# Shaping a minibinder along the strands of a bacterial acyltransferase

A phenylalanine stood out on the target, a bacterial acyltransferase: its ring lay among the strands of the binding site, with nonpolar side chains of an 81-residue minibinder gathered around it.

Target sequence: MHLICADKAEIKIGDNVRFANGFQHIGCSNGIRIGNNVLVAAFVHINDGNHKYVDIDIPIINQGSYSKGKIKIGNNVWIGHSAHILGGVEIGDNVVIGAGAVVTRNIPPFSVAVGNPARVIKKYDKGIKKWIRV

Starting binder sequence: DSNLAGAMLLIPPGDGVKEIKLIVPTKKAPNDLEKTLKLSDFEIDKTYPEELVDPETGYSIKIDVTKNEDGSLFVEFLSDN

Structure prediction before any mutation:
């Protein structure tokens, strides 16, 4: 696999997105898309970049960087205080990411995910119209 | 309609990135507002007024961009007064 960081990166923000007081860290190596009706709490880190490390004969600082792919955040999402969203992650629609969570894998729609690494602890059951612990 | 006034984004570019394109929506023009930030345009520790612009109509919103010593861009969305 030959991964090359692009010299052009993109940050696209949808409608009705609010960034809470404080700043957010948005590391952009390839691209970050945030959909509509998204609440981003303070000190959230969204970073699509990564460092190479697998060649033990080269110091890590000299192995370079790559992107695992764009980060895509869907619609109607709440990203909790100090959460981290990593490269290549897609967060579906109607998702809550708990405070301090580290999201390393895709989060399906209609989910609440928490922890490091983040895991889904609730899903919305459309049949009974309630959030159910899983 | 996003209300981005007062938003503050710290944007460290990835290795090799030379340009970052910001794209945000508006209800006041037919197209998304955009600005391409070329990293070489910014001197360290200086703040530059910039605009995100609808390329068709010229409608724009104002941002301030500051380049930090580590190369990251600090972007503040200004109020539209």

All structures here were computed rather than measured, as was every verdict on whether a mutation helped, harmed or left binding alone.

In the starting design, binder L4, A7 and L9 surrounded that ring, target F19. The binder's first strand made backbone hydrogen bonds with target Q24, I26 and C28. A connecting loop led to its second strand, which paired with the target from D7 to I13. Each variant was made from the best design so far.

## The first strand beside target F23

M8N, in the binder's first strand, was predicted to strengthen binding. Like methionine, the asparagine rested against target F23 and paired with the backbone of Q24, but it also hydrogen-bonded to the backbone of target G22. A side-chain amide suits an exposed peptide group, which probably explained the gain. M8N was carried forward.

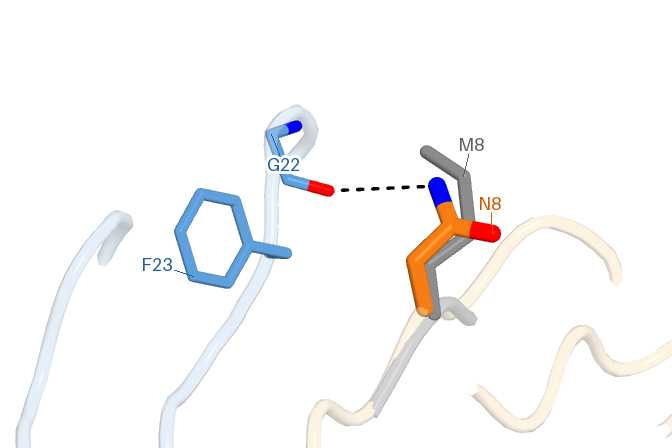
M8N is shown with the old side chain in gray, the new one in orange, and target G22 and F23 in blue. Here and below, any dashes link polar atoms that lie close in one sampled model; some don't hold up in repeat predictions, and the text doesn't count them.

## The start of the second strand

E19V was inferior by the score. Valine preserved the backbone bonds to target D7 and A9 and the contact with K8, but neighboring binder I20 no longer touched target I11. That loss, or the removal of a negative charge near a lysine, may have been responsible.

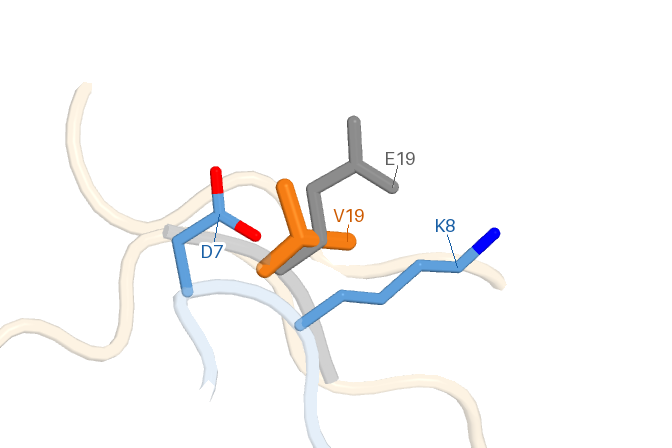
E19V is shown beside target D7 and K8.

E19D was also predicted to weaken binding. Aspartate retained both the charge and the contacts of glutamate, so the contacts did not explain the result. Together, the two variants suggested that glutamate's length mattered beside target K8, and binder E19 stayed.

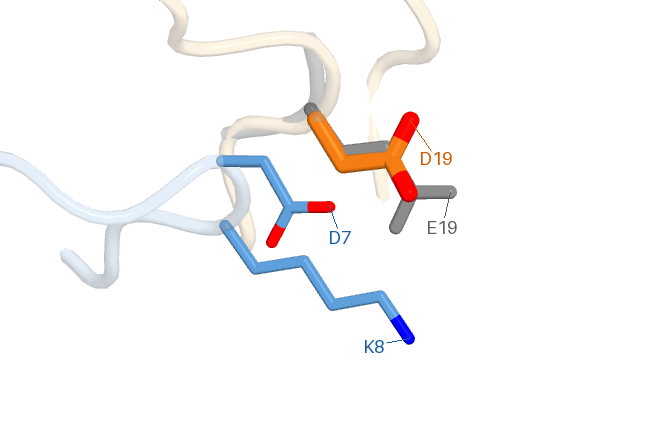
E19D is shown with target D7 and K8.

One position along, I20M proved far inferior by the score. Isoleucine had nestled against target I11, whereas methionine only grazed target A9. Binder I11 gained contact with target I26, and binder E19 and D32 formed salt bridges with target K8 and K12, respectively. These additions apparently could not replace the fit of a branched nonpolar side chain.

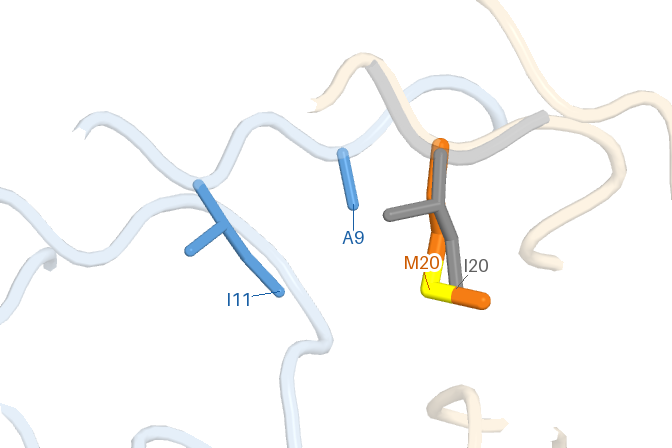
I20M is shown near target A9 and I11.

## The connecting loop

V17G was predicted to weaken binding greatly. Valine had sat against target A9 and S29, and with glycine the binder could not be placed reliably. Removing the side chain plausibly both emptied that space and loosened the loop.

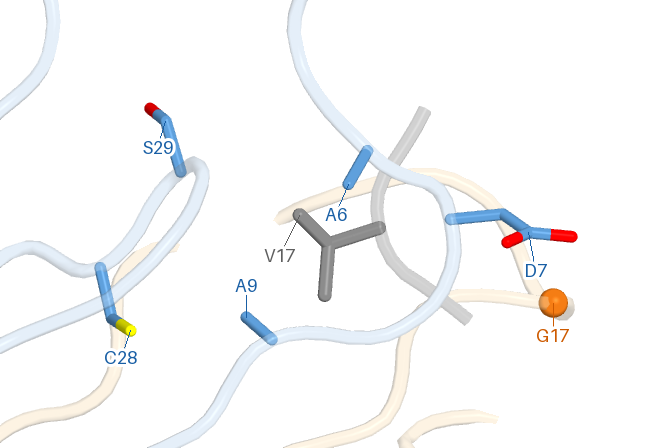
V17G is laid onto the earlier design's pose, with target A6, D7, A9, C28 and S29.

K18Y likewise came out far inferior by the score. Lysine had lain against target D7 and shared a backbone hydrogen bond with it, while the variant had no dependable binding arrangement. A flexible, positive side chain may suit this acidic neighbor better than a bulky ring.

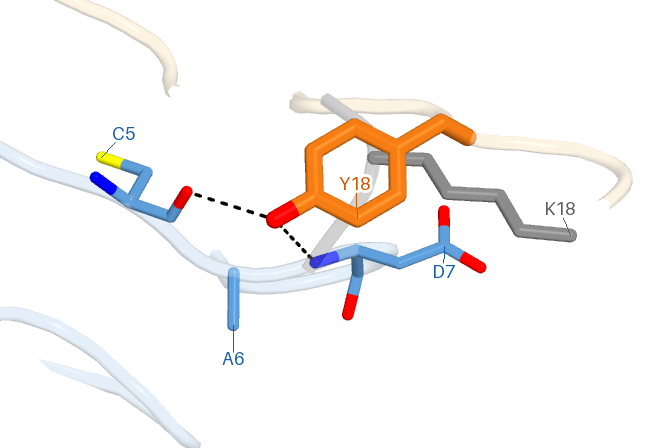
K18Y appears beside target C5, A6 and D7.

With G14D, predicted binding fell sharply. Aspartate touched and hydrogen-bonded to target S29, but the backbone bonds from binder positions 12 and 14 to target C28 disappeared, as did the contacts between binder D15 and target S65. Glycine can adopt backbone angles that other residues resist, and it probably let the loop follow the target here.

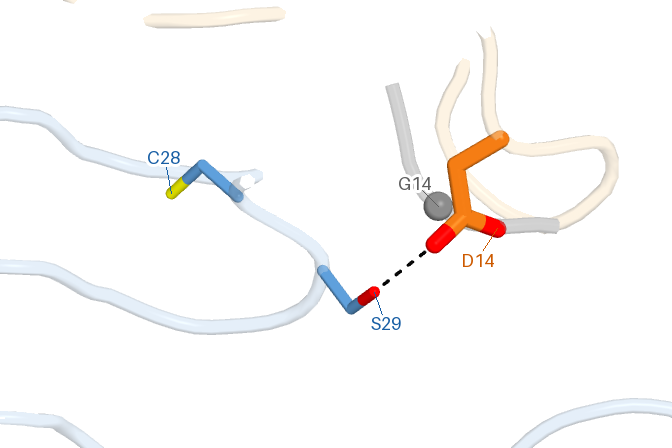
G14D is shown with target C28 and S29.

## Both strands and the binder's amino terminus

L4H/E19A was far inferior by the score. Binder L4 had covered part of target F19, and E19 had met target K8 while pairing with D7 and A9. The variant's position on the target was uncertain. A more polar group beside the ring and a shorter side chain beside the lysine could each have hurt, but their effects could not be separated.

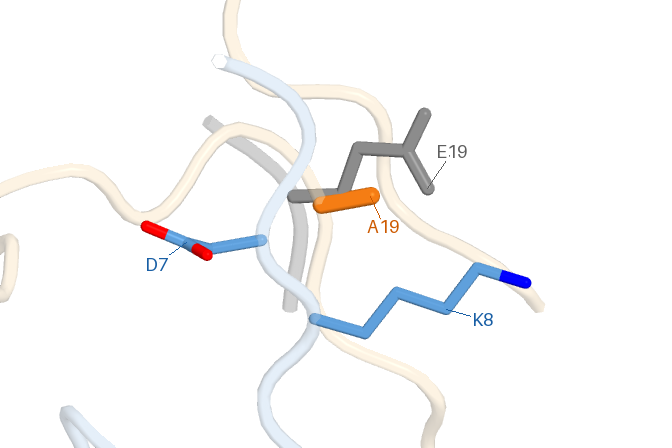
E19A, from L4H/E19A, is shown with target D7 and K8.

L9I/I23Q was expected to weaken binding severely. Binder L9 had contacted target F19 and I26, while I23 had lain against target E10 and K12 and paired with the backbone of I11 and I13. No trustworthy complex emerged. Either altered branching at position 9 or the loss of a strand-favoring residue at 23 might have contributed.

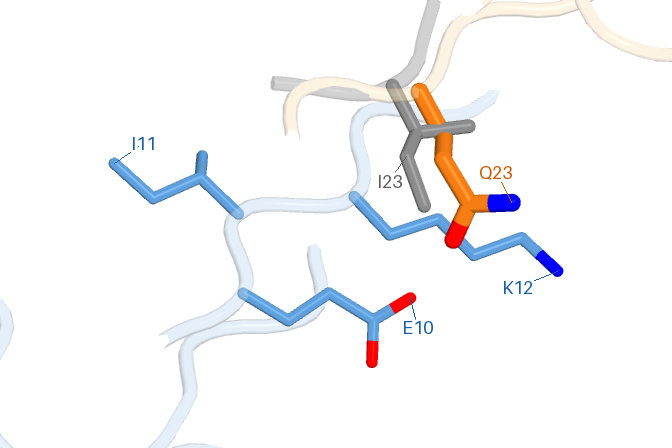
I23Q, from L9I/I23Q, is shown with target E10, I11 and K12.

D1S/P12Q was superior by the score. Binder D1 had made no lasting contact, and serine merely brushed target D15 and N16. Proline had rested on target H25 and G27; glutamine gave up that packing, kept the backbone bond to target C28 and added one to I26. Elsewhere, binder D32 gained a salt bridge with target K12, and binder N8 lost its bond to target G22.

Proline lacks the backbone NH used in strand pairing, so restoring that donor was a plausible explanation, although neither mutation was tested alone. Both joined M8N in the best design so far.

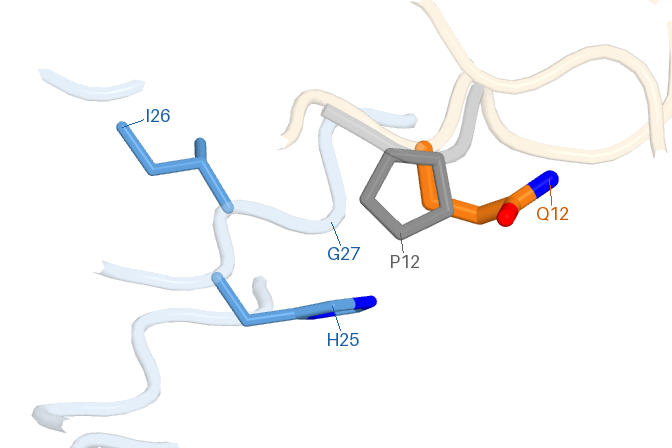
P12Q, from D1S/P12Q, is shown with target H25, I26 and G27.

The binder mutation I11L left predicted binding essentially unchanged. Leucine still met target I11 and also reached I26, while binder N8 regained its bond to target G22 and binder F74 touched target F23. The added contacts brought no clear advantage, and isoleucine was retained.

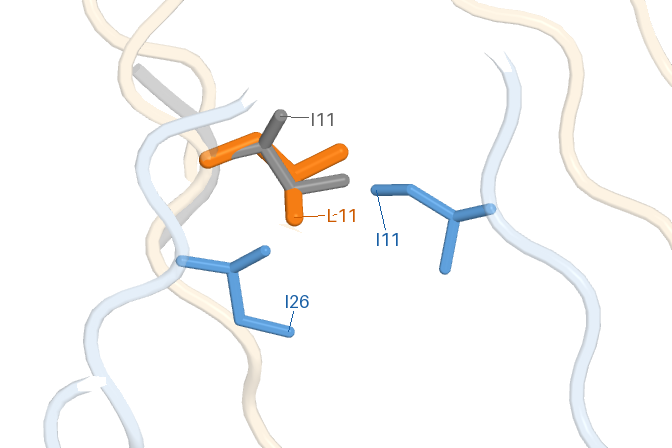
Binder I11L is shown with target I11 and I26.

V17A/K21P was far inferior by the score. Binder V17 had fitted against target A9 and S29, and K21 had paired with the backbone of target A9 and I11. The variant could not be positioned with confidence. Proline would remove a strand's hydrogen-bond donor, and alanine would shrink the loop side chain as glycine had, so either could have done harm.

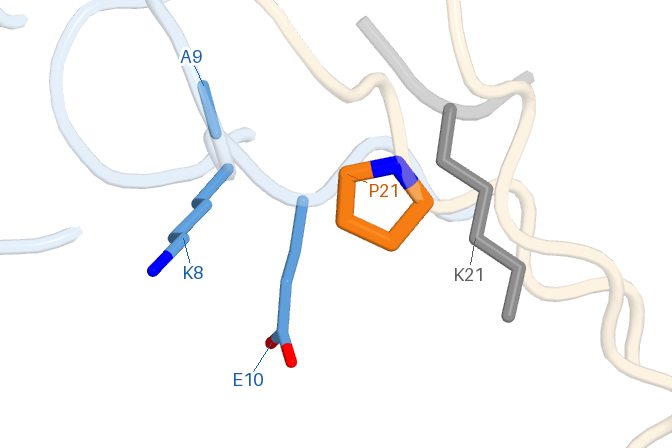
K21P, from V17A/K21P, is shown with target K8, A9 and E10.

## The ends of the first strand and the adjoining loop

A7R weakened predicted binding. Alanine had tucked against target F19. Arginine instead hydrogen-bonded to that residue's backbone and brought its positive charge near target R18, while binder N8 lost its pairing with target Q24. Repulsion and a disturbed strand probably outweighed the new bond.

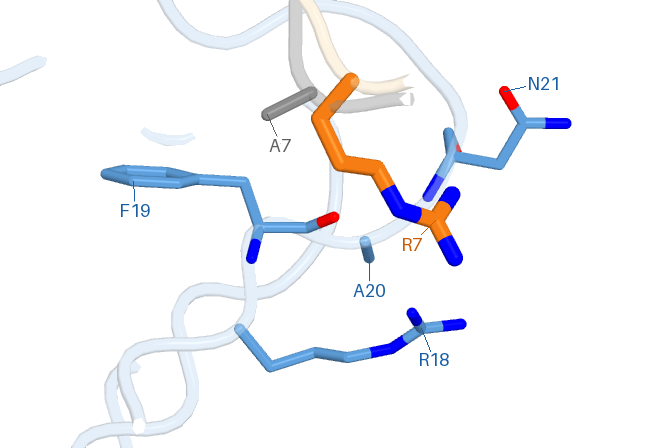
A7R is shown with target R18, F19, A20 and N21.

In the binder's loop, D15E was about level by the score and was not adopted. Both acids touched target S65 and hydrogen-bonded to it, glutamate through the serine's backbone. The salt bridge from binder D32 to target K12 vanished without evident cost.

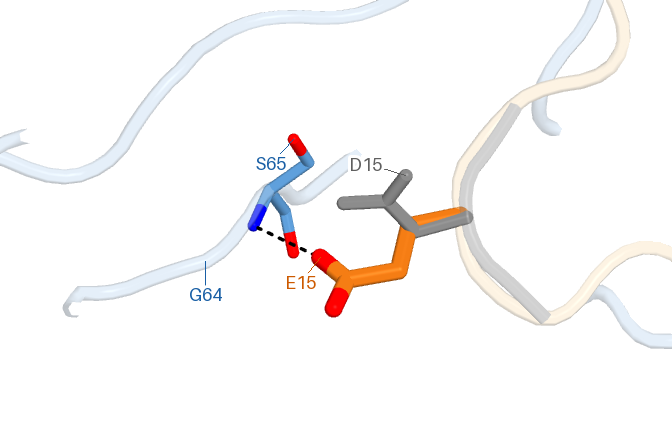
Binder D15E is shown beside target G64 and S65.

P13E brought a large predicted loss of binding. Proline had only skimmed target C28, yet the variant had no reliable placement. So light a contact did not explain the result; the rigid ring may have shaped the passage from strand to loop.

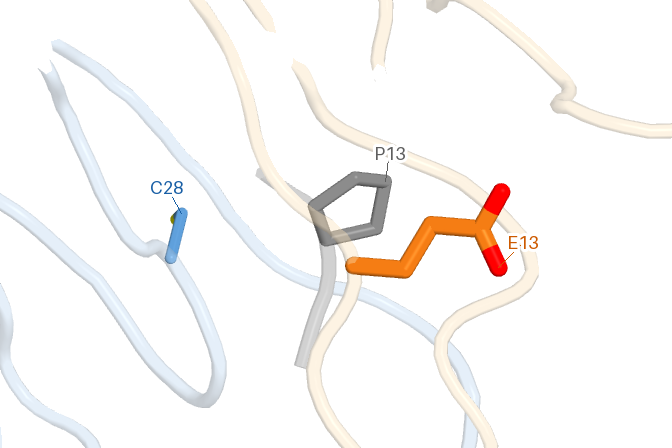
P13E is laid onto the earlier design's pose beside target C28.

## Along the second strand

K21I made no appreciable difference by the score. Isoleucine kept the backbone bonds to target A9 and I11 and added packing against K8 and E10. Binder L4 reached target I13, and binder P25 exchanged contact with target D15 for K12. The backbone seemed to matter more than the side chain here, and lysine stayed.

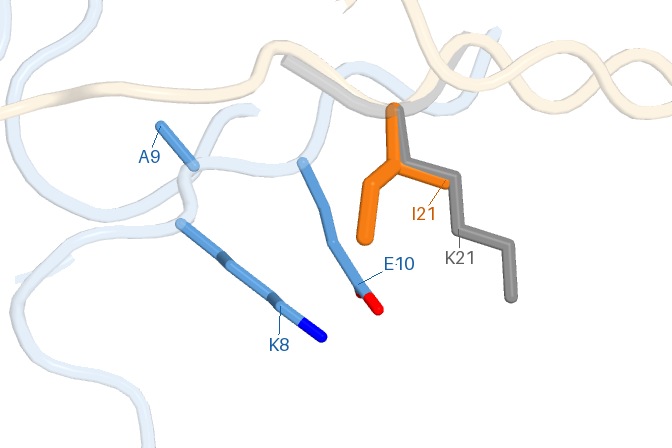
K21I is shown with target K8, A9 and E10.

P25K was predicted to strengthen binding and was kept. Proline had leaned on target G14 and D15. Lysine still touched G14 and formed backbone hydrogen bonds with target I13 and D15. The backbone of binder K27 also bonded to target D15, and binder N8 recovered its bond to target G22. Replacing proline probably allowed the strand pairing to extend, with no sign that lysine's charge was responsible.

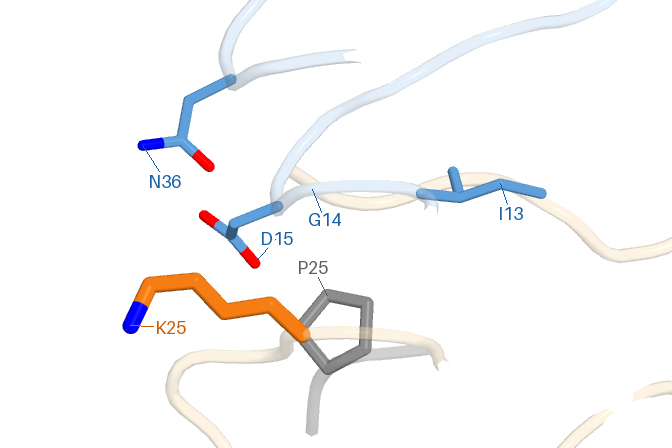
P25K is shown with target I13, G14, D15 and N36.

## The whole interface

The best design overall carried D1S/M8N/P12Q/P25K. It was far superior to the starting design by the score, and its interface was predicted with confidence.

Final binder sequence: SSNLAGANLLIQPGDGVKEIKLIVKTKKAPNDLEKTLKLSDFEIDKTYPEELVDPETGYSIKIDVTKNEDGSLFVEFLSDN

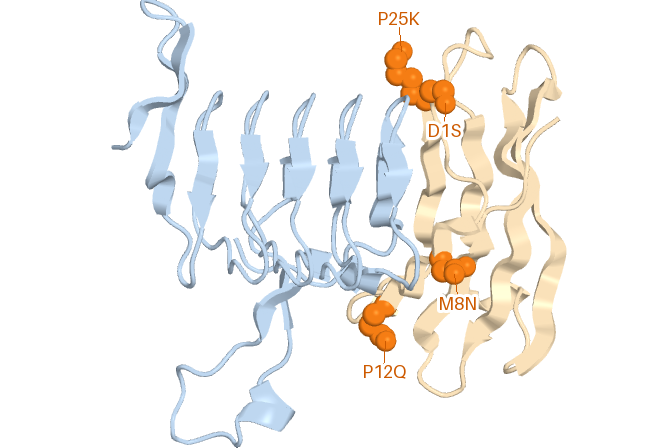
The final complex is shown with the target in pale blue, the binder in pale orange and the side chains changed by D1S/M8N/P12Q/P25K as orange spheres.

The predictions favored a binder that paired its backbone with both target stretches, Q24 to C28 and D7 to D15. They preferred residues with a backbone NH at binder positions 12 and 25, although the change at 12 was only seen together with D1S. At position 8, they favored a small amide able to reach target G22.

Nonpolar side chains accompanied this pairing: binder L4, A7 and L9 around target F19, binder L10 against target F23, and binder I11, I20 and L22 around target I11. Single mutations supported keeping a branched isoleucine at 20, a compact valine at 17, lysine at 18, a full-length glutamate at 19, and proline and glycine at 13 and 14. Leucine at 11, glutamate at 15 and isoleucine at 21 were tolerated.

The predictions argued against placing a long, positive side chain near target R18, stripping the side chain from binder position 17, or trading the fit of binder I20 for salt bridges elsewhere. They also discouraged treating all prolines alike, favoring replacement where it opened new backbone pairing and retention where proline led into the connecting loop.